# Shaping a minibinder for a Pseudomonas syringae TPR domain protein

The target is a response regulator/TPR domain protein from Pseudomonas syringae, possibly a single domain of it.

Target sequence: MMKSVASMTDDPAILEASKAAVDFNLQGVRSYKAGNLPEAQAFFRSALGLQPKNISIVLNMVQSLLHPGQNLGQAAIDECRASLTTLGKIPDSDARYERYQKLRERAFGA

Starting binder: SENFTEEEEKLAEEAMIQFALIEKLASEEKKKALRKEVLEELKKKSPGALRFFRLNQDADSKSEEEQ

Backbone model:
Amino acid sequence: MMKSVASMTDDPAILEASKAAVDFNLQGVRSYKAGNLPEAQAFFRSALGLQPKNISIVLNMVQSLLHPGQNLGQAAIDECRASLTTLGKIPDSDARYERYQKLRERAFGA
Amino acid sequence: SENFTEEEEKLAEEAMIQFALIEKLASEEKKKALRKEVLEELKKKSPGALRFFRLNQDADSKSEEEQ
């Protein structure tokens, strides 16, 4: 564990929220890979309730909502757009930037 | 069908928690540096744990089948 990251955990509530968000995200990814999209989405929503601006969790949620194995309805599109709006723009130097751009383009239009 | 040891999963989860804590920081420059350091340390500790991290942090990450 990096010392500087460890020093940022002065608040136990922040640490516990981060642990819970990671746990929900892992369960969501497991459910997604197993093909249980409603379950994955429920887990990602729980994770986003704790960390609404976590890049990986937002992108996982959006990908699960836009999954080609589902009938894509307006409610799913609206939820993708809301989650991406809450996240905001991410730096183009972030390793997830290309994934972010692709999912954003799918959610907001052609 | 991917098999990981409990130690690999534990190390990867610790790194995921560090990523979650990093997201709380205001400085994008500091975030970038810390994320890189977390992944480099994870790789040094356990390449298997790094693989678990990459397969399980992001839903779009796949094993050998990812393009």

All structures and binding effects here come from computation rather than experiment.

## The loop and its neighboring helices

What happens when D58L replaces an aspartate in the binder's loop with leucine?

Result: The design ranks far lower than the start, which remains the working design. D58 hydrogen-bonds to target S56 and forms a salt bridge with R99. Leucine can do neither and lies against target V29, Y32, F44 and N60, while binder Q57 and A59 lose contacts. The new packing apparently cannot repay these losses.

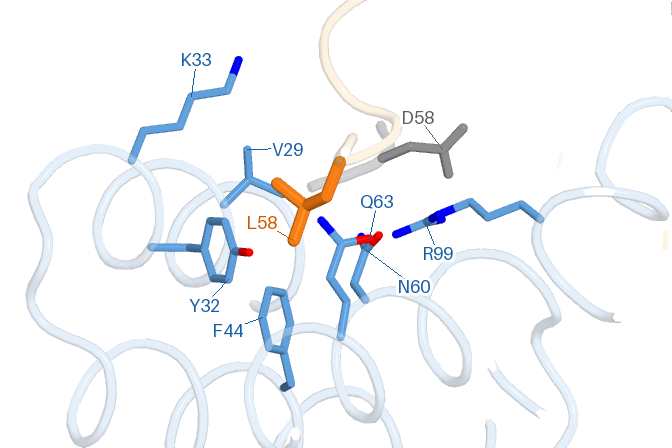
D58L near target V29, Y32, F44 and R99, with the old side chain gray, the new one orange and target residues blue. The close-ups each come from a single predicted structure, whose polar contacts are dashed; the text counts only contacts that most of the models share.

How does binder helix 2 take three hydrophobic substitutions, E37L, V38F and K45M?

Result: Predicted binding is weaker. F38 reaches target M2, and M45 meets target M1 and M2, while position 37 still has no steady partner. These added contacts do not explain the decline.

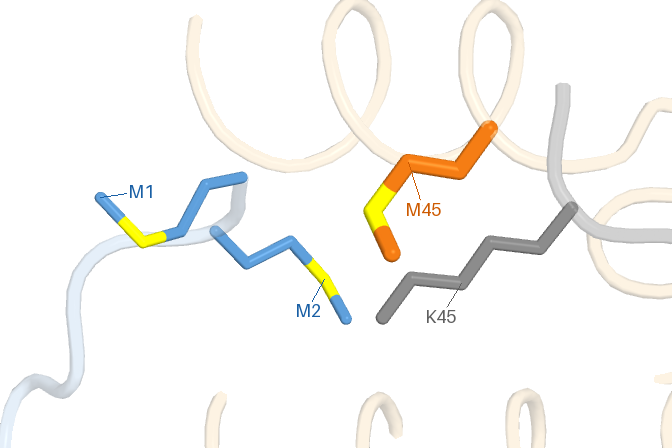
K45M beside target M1 and M2.

What about M16R in helix 1, Q57I in the loop and S61A in helix 4?

Result: This design comes out far behind in the prediction and cannot be placed reliably on the target. M16 normally rests on target V22 and L26, a nonpolar patch that probably suits arginine poorly. Q57's contacts with target N25, S56 and N60 are also at stake, whereas S61 only grazes target K33.

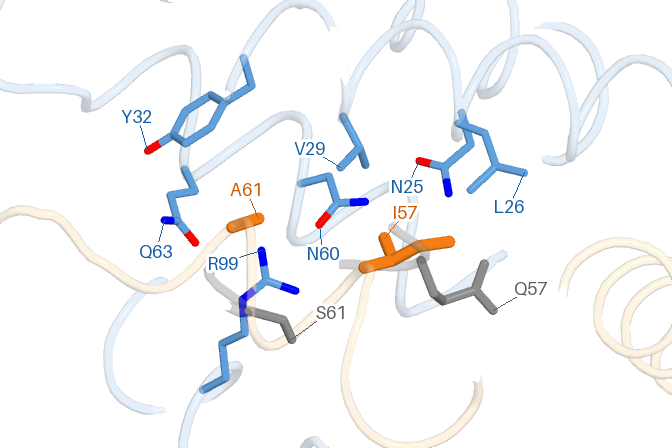
Q57I and S61A with target N25, Y32, N60 and Q63.

Suppose helix 1 receives E13D and L25P: what follows?

Result: The pair is computed to be strongly unfavorable, and no dependable bound arrangement emerges. In the working design, E13 lies against target L26, and L25 against target M8. Aspartate has less reach and proline disrupts helices, so either could contribute.

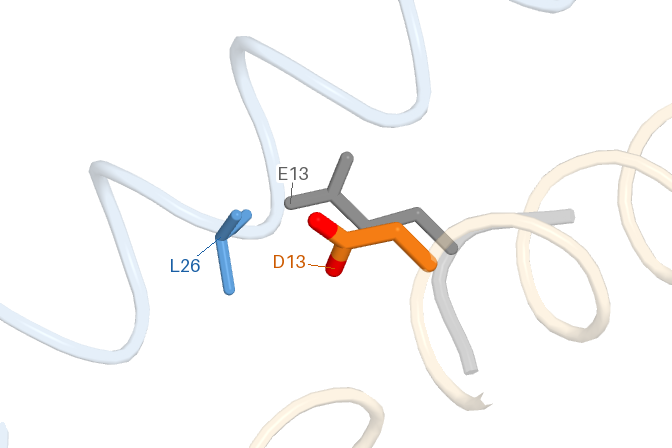
E13D next to target L26.

Does K32R, exchanging one positive residue for another in helix 2, matter?

Result: The ranking is essentially unchanged, and K32 stays. Both side chains merely brush target S93.

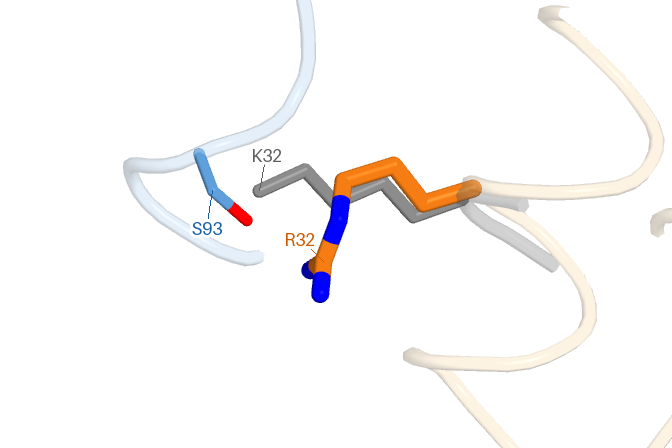
K32R near target S93.

## The face of helix 1

Where do L21A and E23S in helix 1, with K62L in helix 4, leave the design?

Result: It ranks lower. A21 makes a backbone hydrogen bond to target S18 but gives up leucine's packing against V5, L15 and S18. S23 loses the salt bridge to target R96, and position 62 has no steady contact either way. Both helix 1 losses are plausible causes.

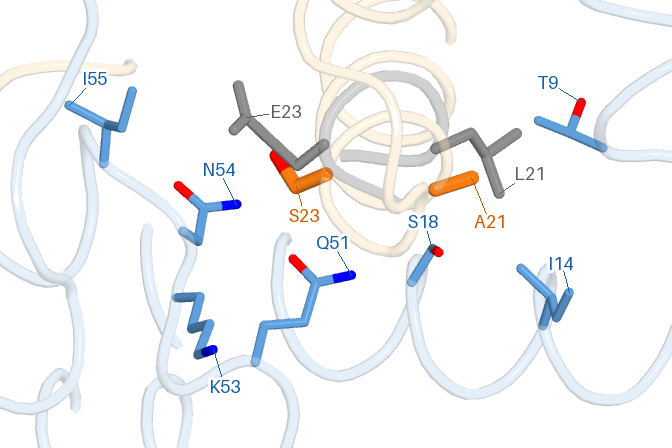
L21A and E23S with target I14, S18, N54 and I55.

What if L21F comes with E28D in helix 2 and D58E in the loop?

Result: The combination is computed to be unfavorable. F21 trades target V5, L15 and S18 for M8, T9 and I14, and the shorter D28 hardly reaches target P91. E58 keeps the links to target S56 and R99. The ring may fit leucine's site poorly, but its effect is not isolated.

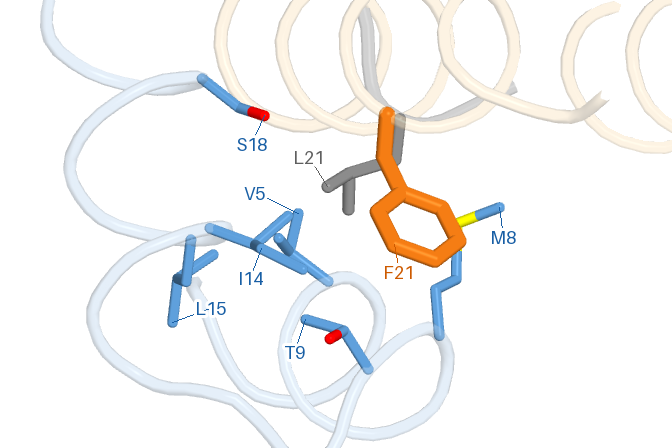
L21F among target V5, M8, T9, I14, L15 and S18.

What does M16K do on its own?

Result: Predicted binding is far weaker, with no convincing placement on the target. Lysine, like arginine earlier, brings a charge to the position facing target V22 and L26. This suggests that the patch needs a nonpolar partner.

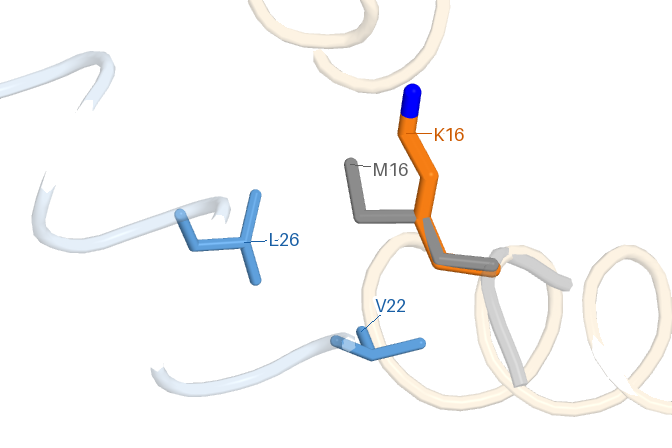
M16K with target V22 and L26.

## Helix 3 and the other helical contacts

How do Q18E in helix 1 and F52Y in helix 3 fare together?

Result: The design ranks higher and becomes the working design. E18 keeps contact with target V5, adds packing against M2 and hydrogen-bonds to that residue's backbone. F52 only skims target L26, whereas Y52, with its added hydroxyl, hydrogen-bonds to target R30. Either new bond could account for the gain.

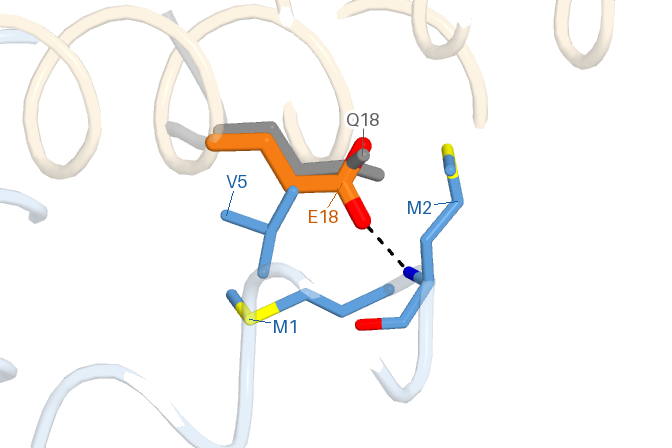
Q18E beside target M1, M2 and V5.

What comes of two glutamates, R35E in helix 2 and Y52E in helix 3?

Result: They come out far behind in the prediction. R35 pairs with target D94 but sits near the like-charged R96, and E35 simply swaps the attraction and repulsion. E52 loses the bond to target R30, suggesting that opposite charge cannot replace tyrosine's reach and shape. The loop also loses hydrogen bonds to target N25 and S56.

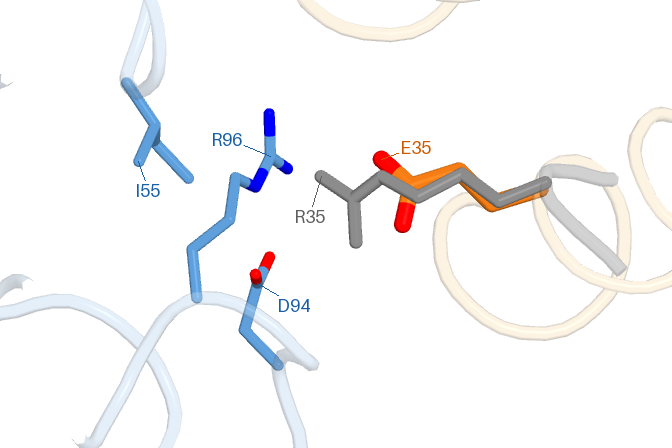
R35E with target I55, D94 and R96.

And K24L, E41K and N56Y, in helices 1, 2 and 3 respectively?

Result: Predicted binding is stronger, and all three join the working design. L24 and K41 loosen contacts with target I14 and M2 respectively. Where N56 makes only glancing contacts, Y56 lies across target L26, V29, R30 and K33, and binder Y52 now also settles against target L26. An aromatic ring suits nonpolar residues and the hydrocarbon stems of arginine and lysine, though this design cannot separate the three contributions.

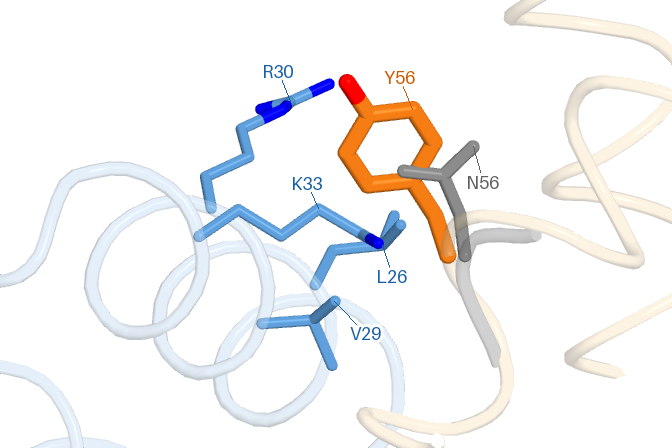
N56Y against target L26, V29, R30 and K33.

## The loop pocket and surrounding contacts

What does A59L, a larger side chain in the loop, bring?

Result: It is computed to be favorable and enters the working design. L59 keeps alanine's packing against target Y32 and N60 and extends it to V29, F44 and Q63. The backbone hydrogen bond to target N60 survives, although one to Q63 goes. Leucine appears to fill a largely hydrophobic pocket that alanine leaves partly empty.

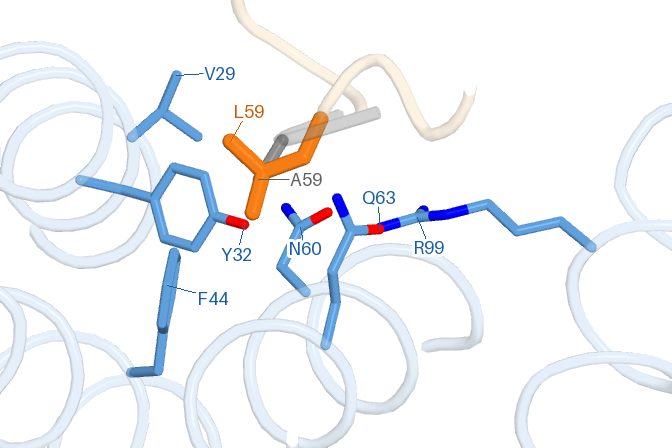
A59L among target V29, Y32, F44, N60 and Q63.

How does an aromatic residue compare there, in L59F?

Result: The design ranks far lower. F59 touches the same target residues but loses the backbone bond to N60. Binder Q57 loses its bond to target N25, and binder Y52 and Y56 slip off target L26. The rigid ring probably fits only by displacing its neighbors.

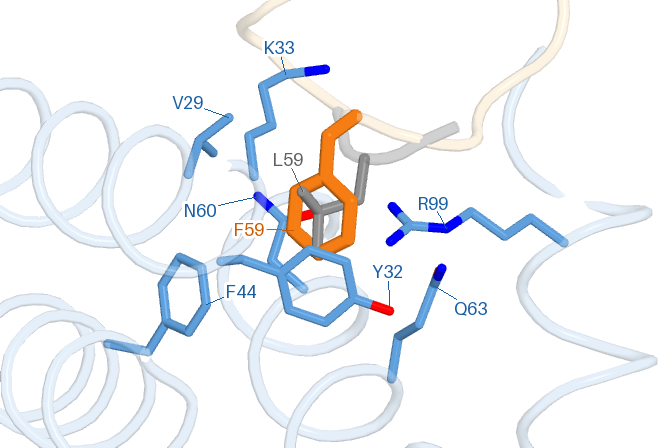
L59F among target V29, Y32, F44, N60 and Q63.

What follows from E23R, E28L and Y56A, spread over the first three helices?

Result: Predicted binding is much weaker, and the binder's position becomes uncertain. E23R puts a positive charge where glutamate pairs with target R96, and Y56A removes the ring covering target L26, V29, R30 and K33. Both look costly, while E28 has only a faint contact with target P91 to lose.

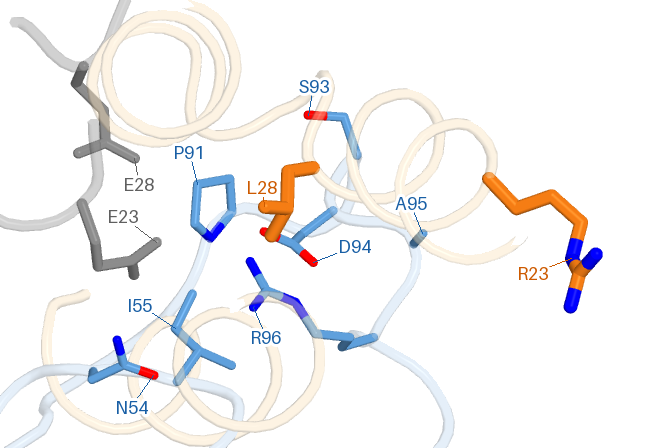
E23R and E28L, overlaid on the working design's pose, near target N54, I55, P91 and R96.

How about E13D in helix 1 and Q57H in the loop, with the reversion K41E?

Result: The set is computed to be strongly unfavorable and yields no trustworthy complex. In the working design, E13 meets target L26, Q57 bonds through the backbone to target N25 and N60, and K41 scarcely contacts target M2. Both designs containing E13D fall far behind, which casts suspicion on it without proving it responsible.

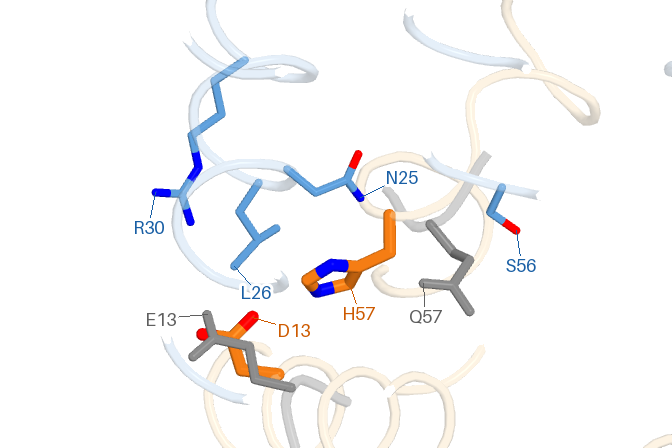
Q57H and E13D with target N25, L26, R30 and S56.

What happens when the reversion Y56N accompanies L59P?

Result: The design comes out behind in the prediction. Of tyrosine's target partners, N56 retains only L26. P59 loses target V29 and F44 and, lacking an amide hydrogen, the backbone bond to N60. New contacts from binder L55 and D58 apparently do not compensate.

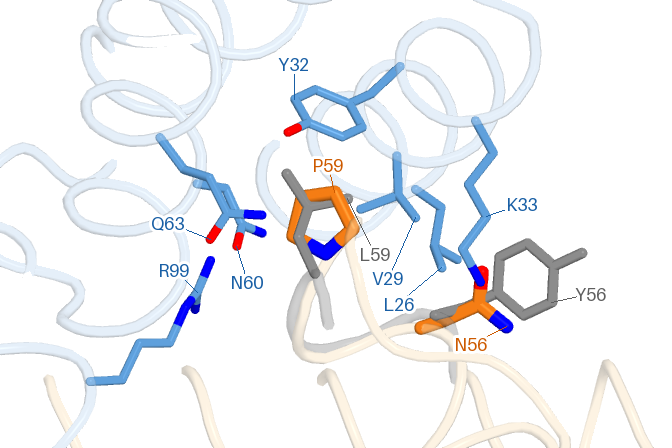
L59P and Y56N near target L26, V29, Y32 and N60.

Where do A12G in helix 1 and the loop substitutions Q57Y and L59I lead?

Result: Predicted binding is about the same, so the working design stands. I59 reproduces leucine's contacts, and Y57 keeps the backbone bonds to target N25 and N60 and the packing against S56. Position 12 has no steady partner. The loop seems to tolerate side chains that preserve its backbone bonding.

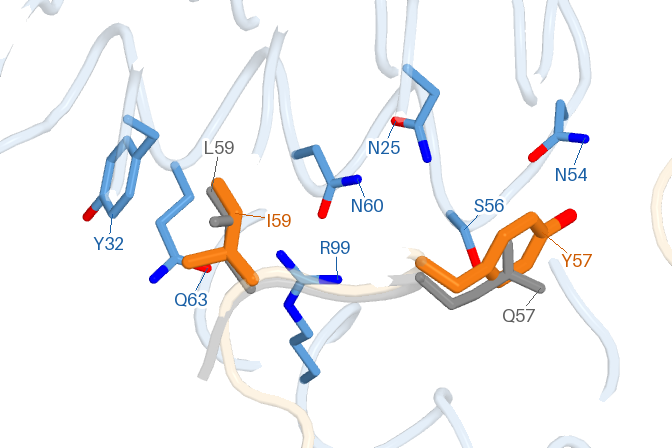
L59I and Q57Y with target N25, Y32, S56 and N60.

## The whole interface

The best design carries Q18E, K24L, E41K, F52Y, N56Y and A59L. It ranks far higher than the start, and its interface is predicted with confidence.

Final sequence: SENFTEEEEKLAEEAMIEFALIELLASEEKKKALRKEVLEKLKKKSPGALRYFRLYQDLDSKSEEEQ

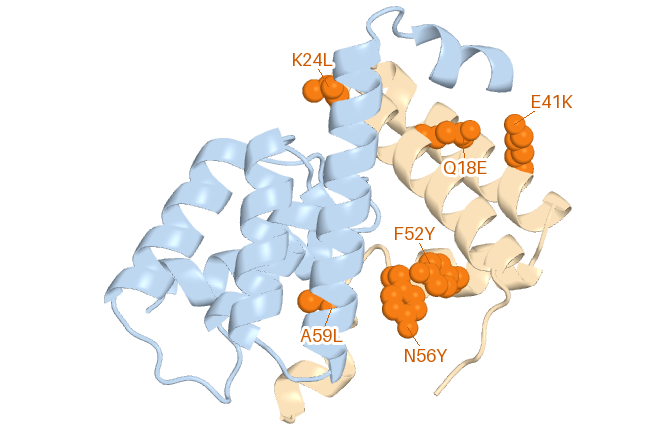
The final complex, with the target pale blue, the binder pale orange and the substituted side chains as orange spheres.

Along helix 1, the predictions favor nonpolar M16, I17, L21 and L25 facing the target surface around V5, M8, V22 and L26. They also favor designs with E18 beside target M2, and with Y52 and Y56 over target L26 and R30, although these substitutions are only tested in groups.

In the loop, they favor a medium aliphatic residue at 59, leucine or probably isoleucine, against target V29, Y32 and F44, with the backbone bonds of binder 57 and 59 intact. Binder E23, R35, D58 and E65 supply complementary charges for target R96, D94, R99 and K102 respectively.

The clearest things to avoid are positive charge at 16, leucine at 58 and phenylalanine at 59. Combined substitutions argue more tentatively against shortening E13, resizing L21, removing the acid at 23, putting proline at 25 or 59, and giving up either tyrosine.